# Minibinder mutations against a YtkA-like domain

The target was a YtkA-like domain-containing protein from Gemmatimonadota.

Target sequence: MISLRHTALLMLSLASAGCGKNPKALDVRLWSDNYTFRVTVDPMPPRAMEQTPYRIVVLDKKSGQPIETGEGRIFATSKDGANTNDGFKKEKELGTYSGRLFFATTGDWAMAIQFRREKNQRMPLERVDWIQGVRPESEPGS

Starting binder sequence: SRAELRQKAYAYVFREGGDSLSFAELEAAARRLLEAAERDPEARERFERLFEESDRRHQERVFGRPR

Folding the sequences together gives this model.
Amino acid sequence: MISLRHTALLMLSLASAGCGKNPKALDVRLWSDNYTFRVTVDPMPPRAMEQTPYRIVVLDKKSGQPIETGEGRIFATSKDGANTNDGFKKEKELGTYSGRLFFATTGDWAMAIQFRREKNQRMPLERVDWIQGVRPESEPGS
Amino acid sequence: SRAELRQKAYAYVFREGGDSLSFAELEAAARRLLEAAERDPEARERFERLFEESDRRHQERVFGRPR
Repeated sequence: MISLRHTALLMLSLASAGCGKNPKALDVRLWSDNYTFRVTVDPMPPRAMEQTPYRIVVLDKKSGQPIETGEGRIFATSKDGANTNDGFKKEKELGTYSGRLFFATTGDWAMAIQFRREKNQRMPLERVDWIQGVRPESEPGS
Repeated sequence: SRAELRQKAYAYVFREGGDSLSFAELEAAARRLLEAAERDPEARERFERLFEESDRRHQERVFGRPR
């Protein structure tokens, strides 16, 4: 019991050090058959009528290893039928890809990612879906 | 508008395209579809109907049944 209390104090010290760290941005986590996706958007939630950068980290689901060689595309459609999509661009960070979307209207958008681990290979695309809320356009001043 | 038609063409082709096609092949198919729809009003009308059906199915998958 005493050694568990010392362990708890050490974990509290680590938690205190963690409180001083820059926390990760909130992410949306998605799983396909073979991949894990961690999706961040800035700002969160995004605003209408702005180019919105998405960042996607893709890992092999079984090994947890980043996938450096994949290709993908990100899509959004609103209930009103507005559509935006972009191809993944590989970033220098491990397993990291980006795309930019333009949300023309507010409200909930049906999001999708299609991805495969190797470019120019004829292998199945895997798909994940989620809902993204979009805020009104930024107001000038006031 | 052209930008909207392009976005629809890419969404449609990637959504409905075969799993065995490369991204280069899918992008080429999307460009050809967009070009045909720009040149030919009948091709555009057929495409917009196909897109609406495809988009409805996608929205049902993500949002569930229509209200």

All structures were computed, as was every verdict on whether a mutation strengthened, weakened or preserved binding; nothing was measured.

## The loop between helices 1 and 2

Round 1 introduced S22Q into the starting design, which served as the first reference. Binder S22, in the loop after helix 1, only grazed target E71 and R116. Predicted binding was weaker, and the reference was kept. The variant could not be placed reliably on the target, so its contacts were unknown. The longer glutamine may have been awkward to fit at this edge of the interface, though serine's faint contacts offered little explanation.

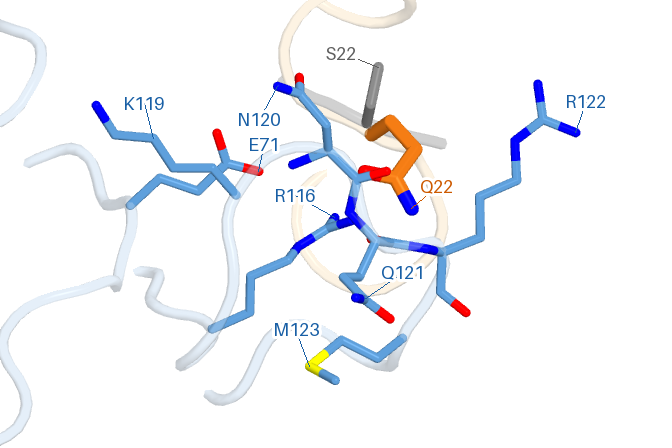
S22Q laid onto the reference pose near target E71, R116 and Q121, with the old side chain in gray, the new one in orange and target residues in blue. Each close-up shows one of several predicted models, with close polar atoms joined by dashes; the description keeps to bonds found in a majority of the models.

Round 2 tested G18A, at a glycine in the same loop that had no lasting contact with the target. The variant was a better predicted binder and became the reference. A18 made no stable contact either, and neighbouring binder D19 stopped packing against target P124, so the contacts did not account for the gain. Alanine allows fewer backbone conformations than glycine, and it may have helped the loop hold a suitable shape.

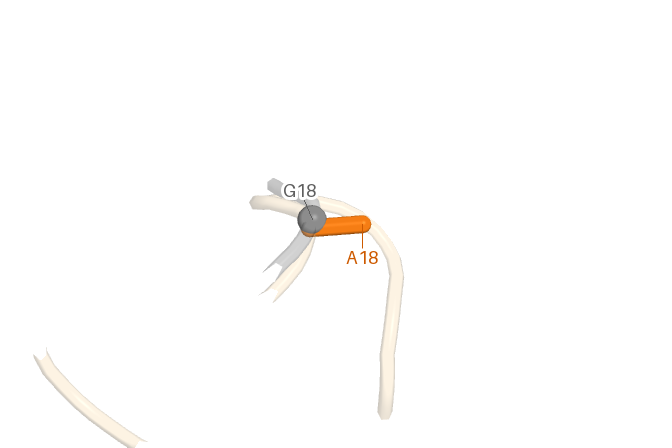
G18A, with no target residue near enough to be drawn.

## Helix 3, the tail and helix 1

Round 3 combined R61T and R67Q. Binder R61, on helix 3, lay near the like charge of target R127, while R67, at the end of the tail, had no regular partner. Predicted affinity was much lower, and both mutations were dropped. No dependable model of the complex emerged. Removing an apparent repulsion had not been enough to help, perhaps because the acidic target D129 was also nearby and favored a positive side chain. The loss could not be assigned to either mutation alone.

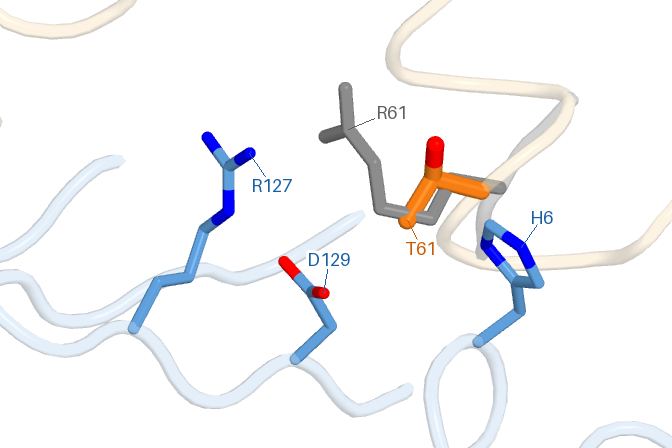
R61T superposed on the reference pose, with target H6, R127 and D129.

In round 4, F14Y was paired with F63N. Binder F14, on helix 1, rested against target R73 and F75 and formed a backbone hydrogen bond to Q114. Binder F63, on helix 3, packed against target K79, D108, W109, A110 and I131. The pair made a far poorer predicted binder and was not kept. Its position on the target was uncertain. A small polar amide would be a weak substitute for a ring covering so much surface, but the hydroxyl added at position 14 could also have been responsible.

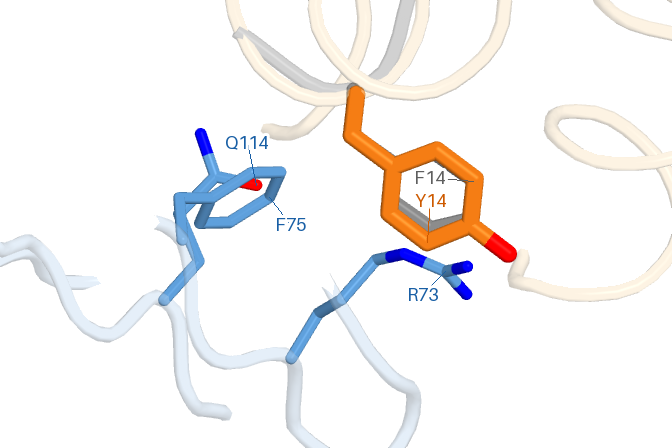
F14Y overlaid on the reference pose beside target R73, F75 and Q114.

## The loop and helix 3

Round 5 made the loop mutation S20V, where the binder's serine had just brushed target Q121. Predicted binding became much weaker, leaving the reference unchanged. The prediction gave no trustworthy arrangement of the two chains. So marginal a contact hardly explained the size of the loss. Valine branches close to the backbone and lacks serine's hydroxyl, and either difference might have disturbed the turn.

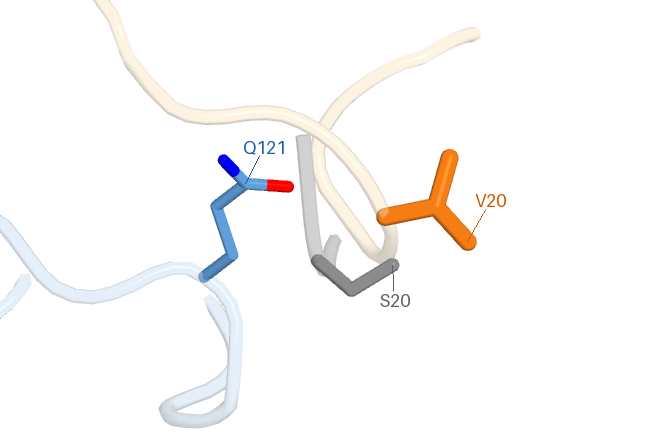
S20V next to target Q121.

Round 6 tried R61F with R67N. As before, binder R61 sat close to target R127 and binder R67 had no consistent contact. This variant had far lower predicted affinity and was set aside. Its binding mode was unresolved. Both a small polar residue and an aromatic one had now fared badly at position 61, consistent with a useful role for arginine. However, R67 was replaced each time, so its loss or the overall drop in positive charge remained a possible cause.

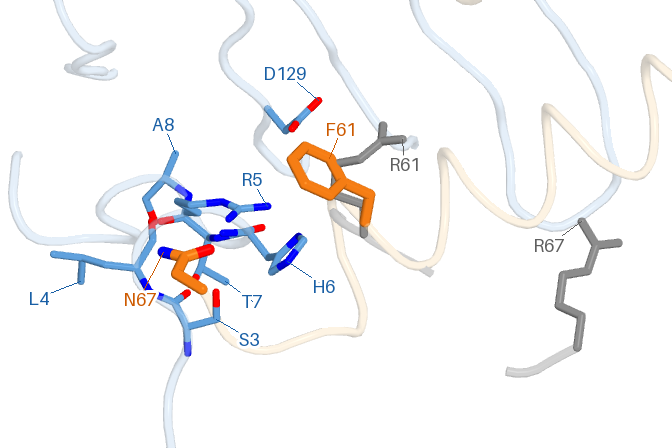
R61F and R67N placed on the reference pose, with target residues S3 to A8 and D129.

Round 7 brought together L21Y and Q59I. Binder L21, in the loop, made a backbone hydrogen bond to target R116. Binder Q59, on helix 3, packed against target T77 and hydrogen-bonded to the backbone of S78. Predicted binding was stronger, and both mutations entered the reference.

Y21 preserved the bond to target R116, while I59 stayed against target T77 without the bond to S78. Elsewhere, binder A18 took over from D19 in making a backbone hydrogen bond to target R116, and binder D55 gained a hydrogen bond to target N83. Isoleucine plausibly suited the methyl group of T77, and tyrosine may have shifted the loop favorably, but their contributions could not be separated.

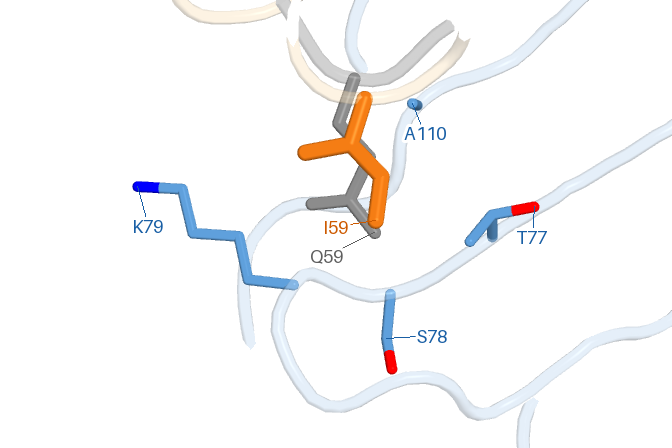
Q59I beside target T77, S78, K79 and A110.

## The aromatic contacts of helices 2 and 3

Round 8 paired F23Y with F63I. Binder F23, on helix 2, lay against target E71, G72, R116 and L125, and binder F63 still covered the target patch formed by K79, D108, W109, A110 and I131. The result was a much poorer predicted binder, and neither mutation was carried forward. The complex could not be modelled with confidence. Isoleucine kept position 63 hydrophobic but lacked the reach and flat face of a ring. Equally, a hydroxyl at position 23 might have been hard to accommodate so near the target's strand.

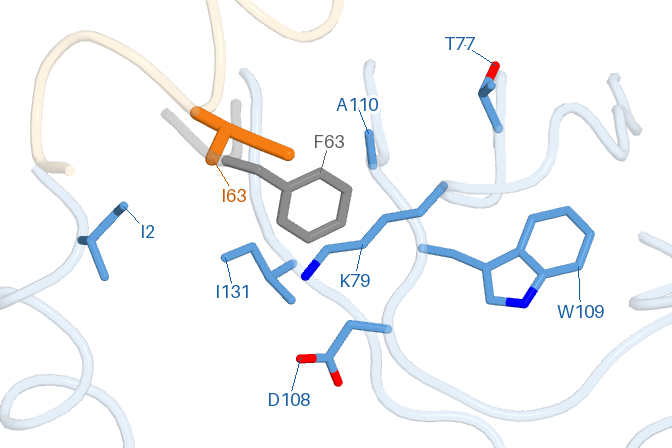
F63I laid onto the reference pose, with target residues including K79, D108, W109, A110 and I131.

## Loop position 18 and the end of helix 3

Round 9 tested A18E, replacing the binder alanine whose backbone now hydrogen-bonded to target R116. Predicted affinity was lower, so alanine stayed. E18 held no lasting contact with the target and formed no salt bridge to that arginine. Binder I59 picked up packing against target K79, but binder Q7 lost its packing on target T84, binder H58 its hydrogen bond to the target A110 backbone, and binder R61 its packing on target R127. These scattered changes suggested a shift in how the binder sat. Position 18 seemed to prefer a small side chain to either none or a long, charged one.

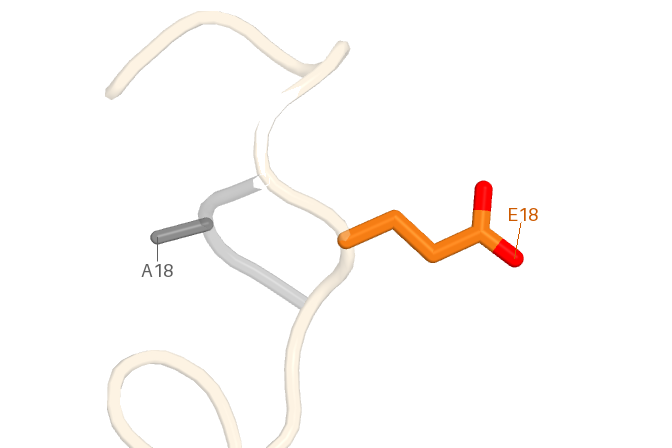
A18E, with the old binder laid onto the new pose and no target residue close enough to show.

The mutation in round 10 was V62N. Binder V62, on helix 3, packed against target A110 and D129. Predicted binding was far weaker with asparagine, which was discarded. No convincing bound arrangement was found. Valine probably supplied a compact nonpolar fit against A110, whereas an amide there would have had to give up water, perhaps without finding hydrogen-bond partners in return.

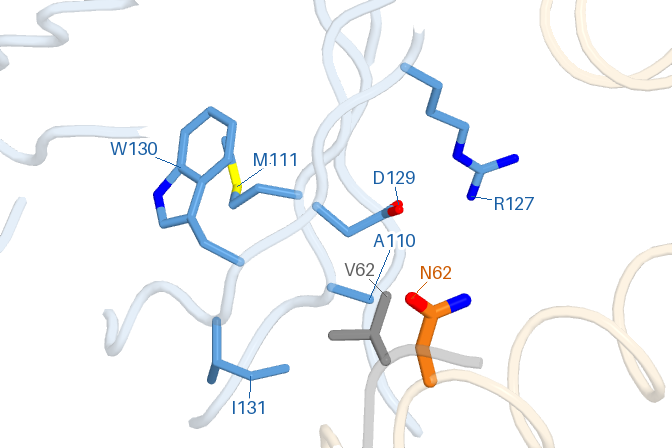
V62N among target A110, M111, R127, D129, W130 and I131.

Round 11 examined F63W by itself, at the binder ring that lay on target K79, D108, W109, A110 and I131. Predicted affinity was essentially unchanged, and the reference retained phenylalanine. W63 packed against the same target residues. The patch apparently had room for a larger aromatic group, but the added surface reached no new partner and brought no clear benefit.

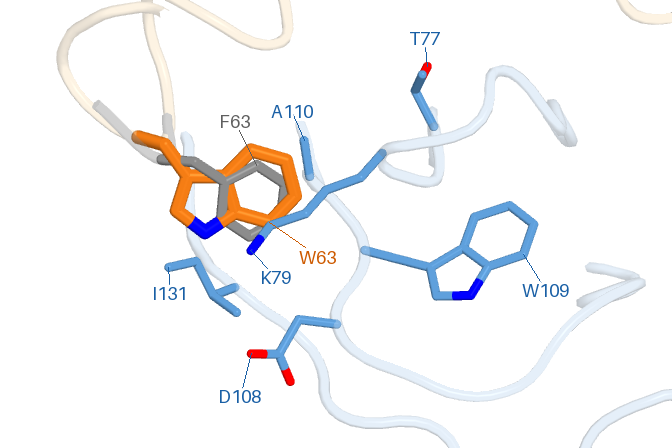
F63W with target T77, K79, D108, W109, A110 and I131.

## Loop positions 19 to 22 and the end of helix 3

Round 12 introduced D19V, where the binder's aspartate made only glancing contact with target Q121 and L125. The variant was a far poorer predicted binder and was not adopted. Where it would sit on the target remained unclear. Aspartate often stabilizes turns, and its charge may have complemented the target's arginines in this region. Valine offered neither property and, as at position 20, put a branched side chain into a loop that may not have tolerated one.

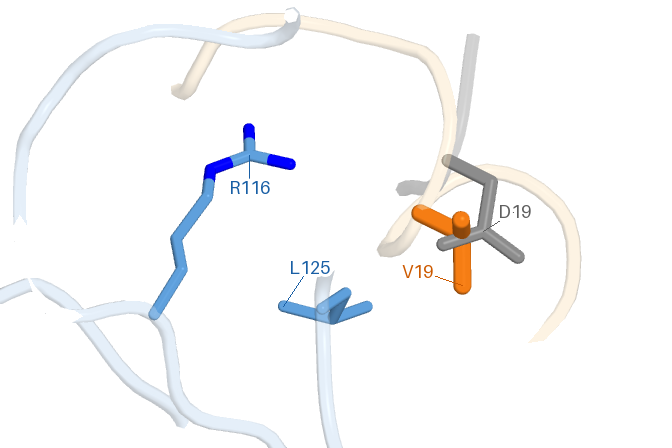
D19V superposed on the reference pose near target R116 and L125.

Round 13 made Y21F, removing only the hydroxyl from a binder residue that hydrogen-bonded through its backbone to target R116. Predicted binding was much weaker, and tyrosine was kept. F21 had no persistent contact with the target. Binder A18 also lost its bond to target R116, and on helix 1, binder Q7 lost its hydrogen bonds to target N85. The hydroxyl had no identified target partner, and leucine had supported the R116 bond without one, so the contacts left the cause open. An indirect effect on the loop's shape was one possibility.

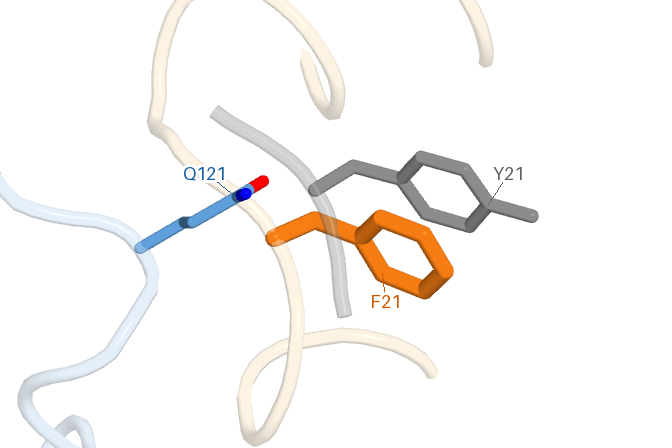
Y21F near target Q121.

Round 14 combined S22T and F63V. Binder S22 at this stage lightly touched target Q121, while binder F63 spanned target K79, D108, W109, A110 and I131. Predicted affinity was far lower, and the reference stood.

T22 packed against target Q121. V63 held on to target K79, A110 and I131 but no longer reached D108 or W109. Binder I59 and V62 gained packing on target K79 and W130, respectively, while binder H58 lost its hydrogen bond to target A110 and binder R61 its packing on target R127. The reduced coverage fitted a need for a large ring at position 63. S22T could also have contributed, especially as the earlier replacement of that serine had lowered predicted affinity.

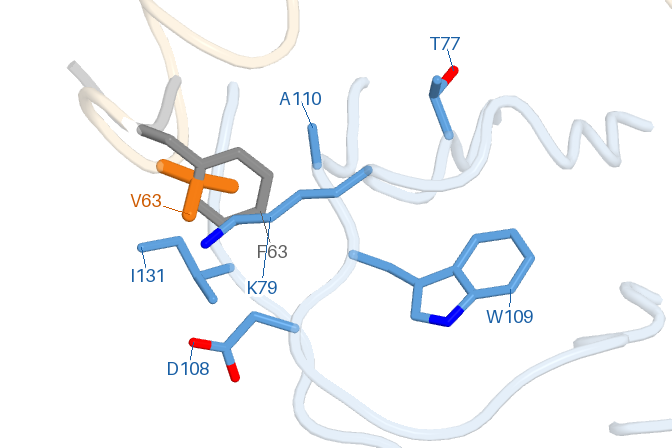
F63V beside target T77, K79, D108, W109, A110 and I131.

## Helix 3 on the target's strands

Round 15 tested V62Y, at the binder valine seated against target A110 and D129. Tyrosine gave much weaker predicted binding and was rejected. The modelled placement was too uncertain for contacts to be assigned. The bulky ring may have held helix 3 away from the target's strands. Together with V62N, this suggested that position 62 needed to be both compact and nonpolar.

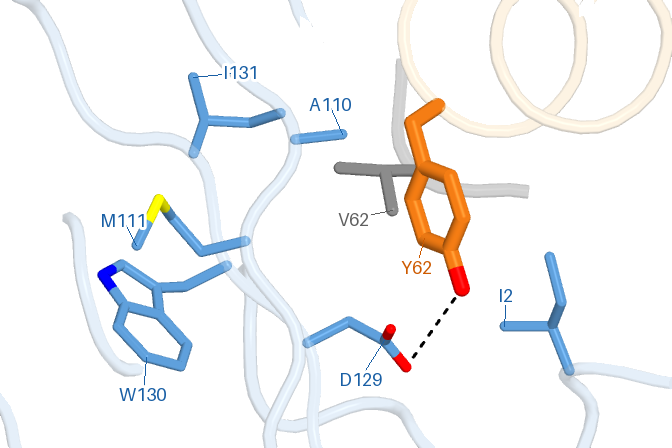
V62Y with target residues including A110, M111, D129, W130 and I131.

Round 16 introduced H58F. Binder H58, on helix 3, packed against target A110 and hydrogen-bonded to its backbone. Predicted affinity was higher, and this variant became the reference. F58 gave up the hydrogen bond but lay across target T77, A110, M111 and A112. On helix 1, binder R15 gained packing against target F75, while binder Q7 lost its packing on target T84. The short side chains of T77, A110 and A112 probably formed a shallow, largely nonpolar surface where a phenyl ring was worth more than histidine's polar bond.

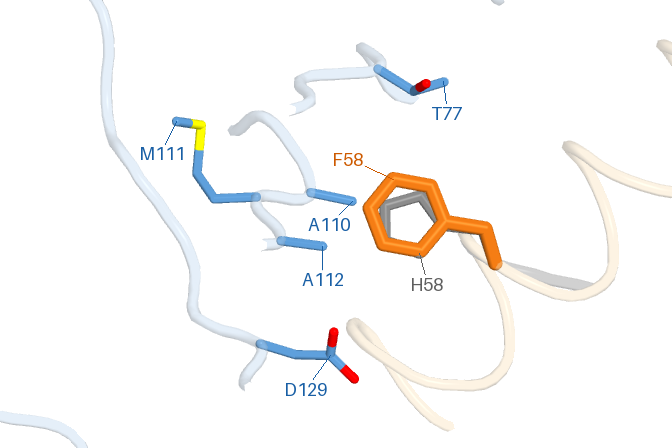
H58F with target T77, A110, M111, A112 and D129.

Round 17 shortened the adjacent binder residue with I59V, where isoleucine had packed against target T77. Predicted binding was about as strong as before, so the reference kept isoleucine. V59 maintained the contact with T77. Isoleucine's additional carbon therefore seemed to contribute little, with either branched hydrophobic residue sufficient at this site.

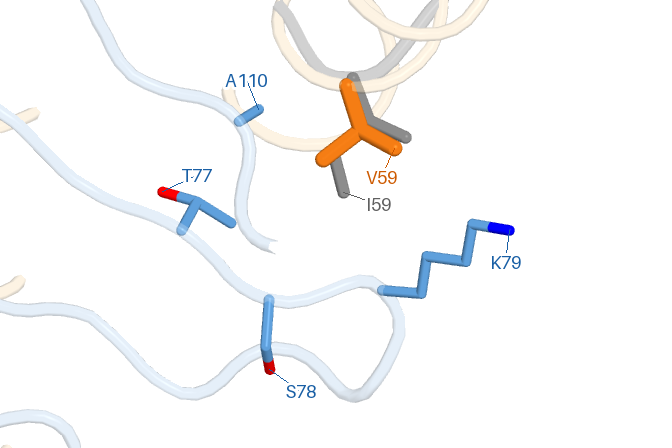
I59V next to target T77, S78, K79 and A110.

## The resulting complex

The best design was the reference from round 16, carrying G18A, L21Y, H58F and Q59I. It was a far better predicted binder than the starting design, and its interface was modelled with confidence.

Final binder sequence: SRAELRQKAYAYVFREGADSYSFAELEAAARRLLEAAERDPEARERFERLFEESDRRFIERVFGRPR

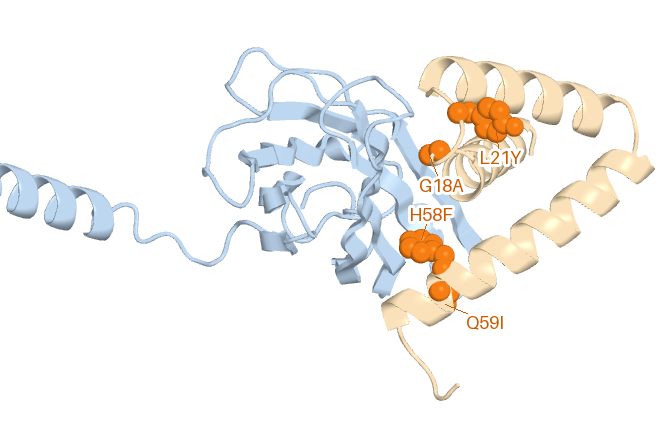
The whole final complex, with the target in pale blue, the binder in pale orange and the side chains that differ from the start as orange spheres.

## What the target favored

The predictions favored hydrophobic side chains of well-matched size along binder helix 3. Position 58 did better with phenylalanine than histidine over target T77 and A110 to A112, and position 59 accepted isoleucine or valine against target T77. Position 62 favored valine, which finally packed on target A110, D129 and I131. Position 63 accepted phenylalanine or tryptophan on the patch around target W109. Every smaller residue there accompanied a large predicted loss, although always alongside a second mutation.

Other contacts in the final model appeared worth preserving, though none was tested in isolation. Binder F14 packed on target R73 and F75, and binder F23 on target E71, G72, R116 and L125. Binder Q7 hydrogen-bonded to target N85, and binder D55 to target T77 and N83. Binder R61 formed a salt bridge with target D129, a reason for caution about removing a charge because of a single like-charged neighbour.

In the binder's loop, the predictions favored alanine at 18 and tyrosine at 21, both bonded through the backbone to target R116. They also favored aspartate at 19, which finally paired with target R127, and serine at 20 and 22, despite how little those serines touched. The single mutations they argued against were valine at 19 or 20, a long polar or charged side chain at 18 or 22, phenylalanine at 21, and a polar or bulky residue at 62.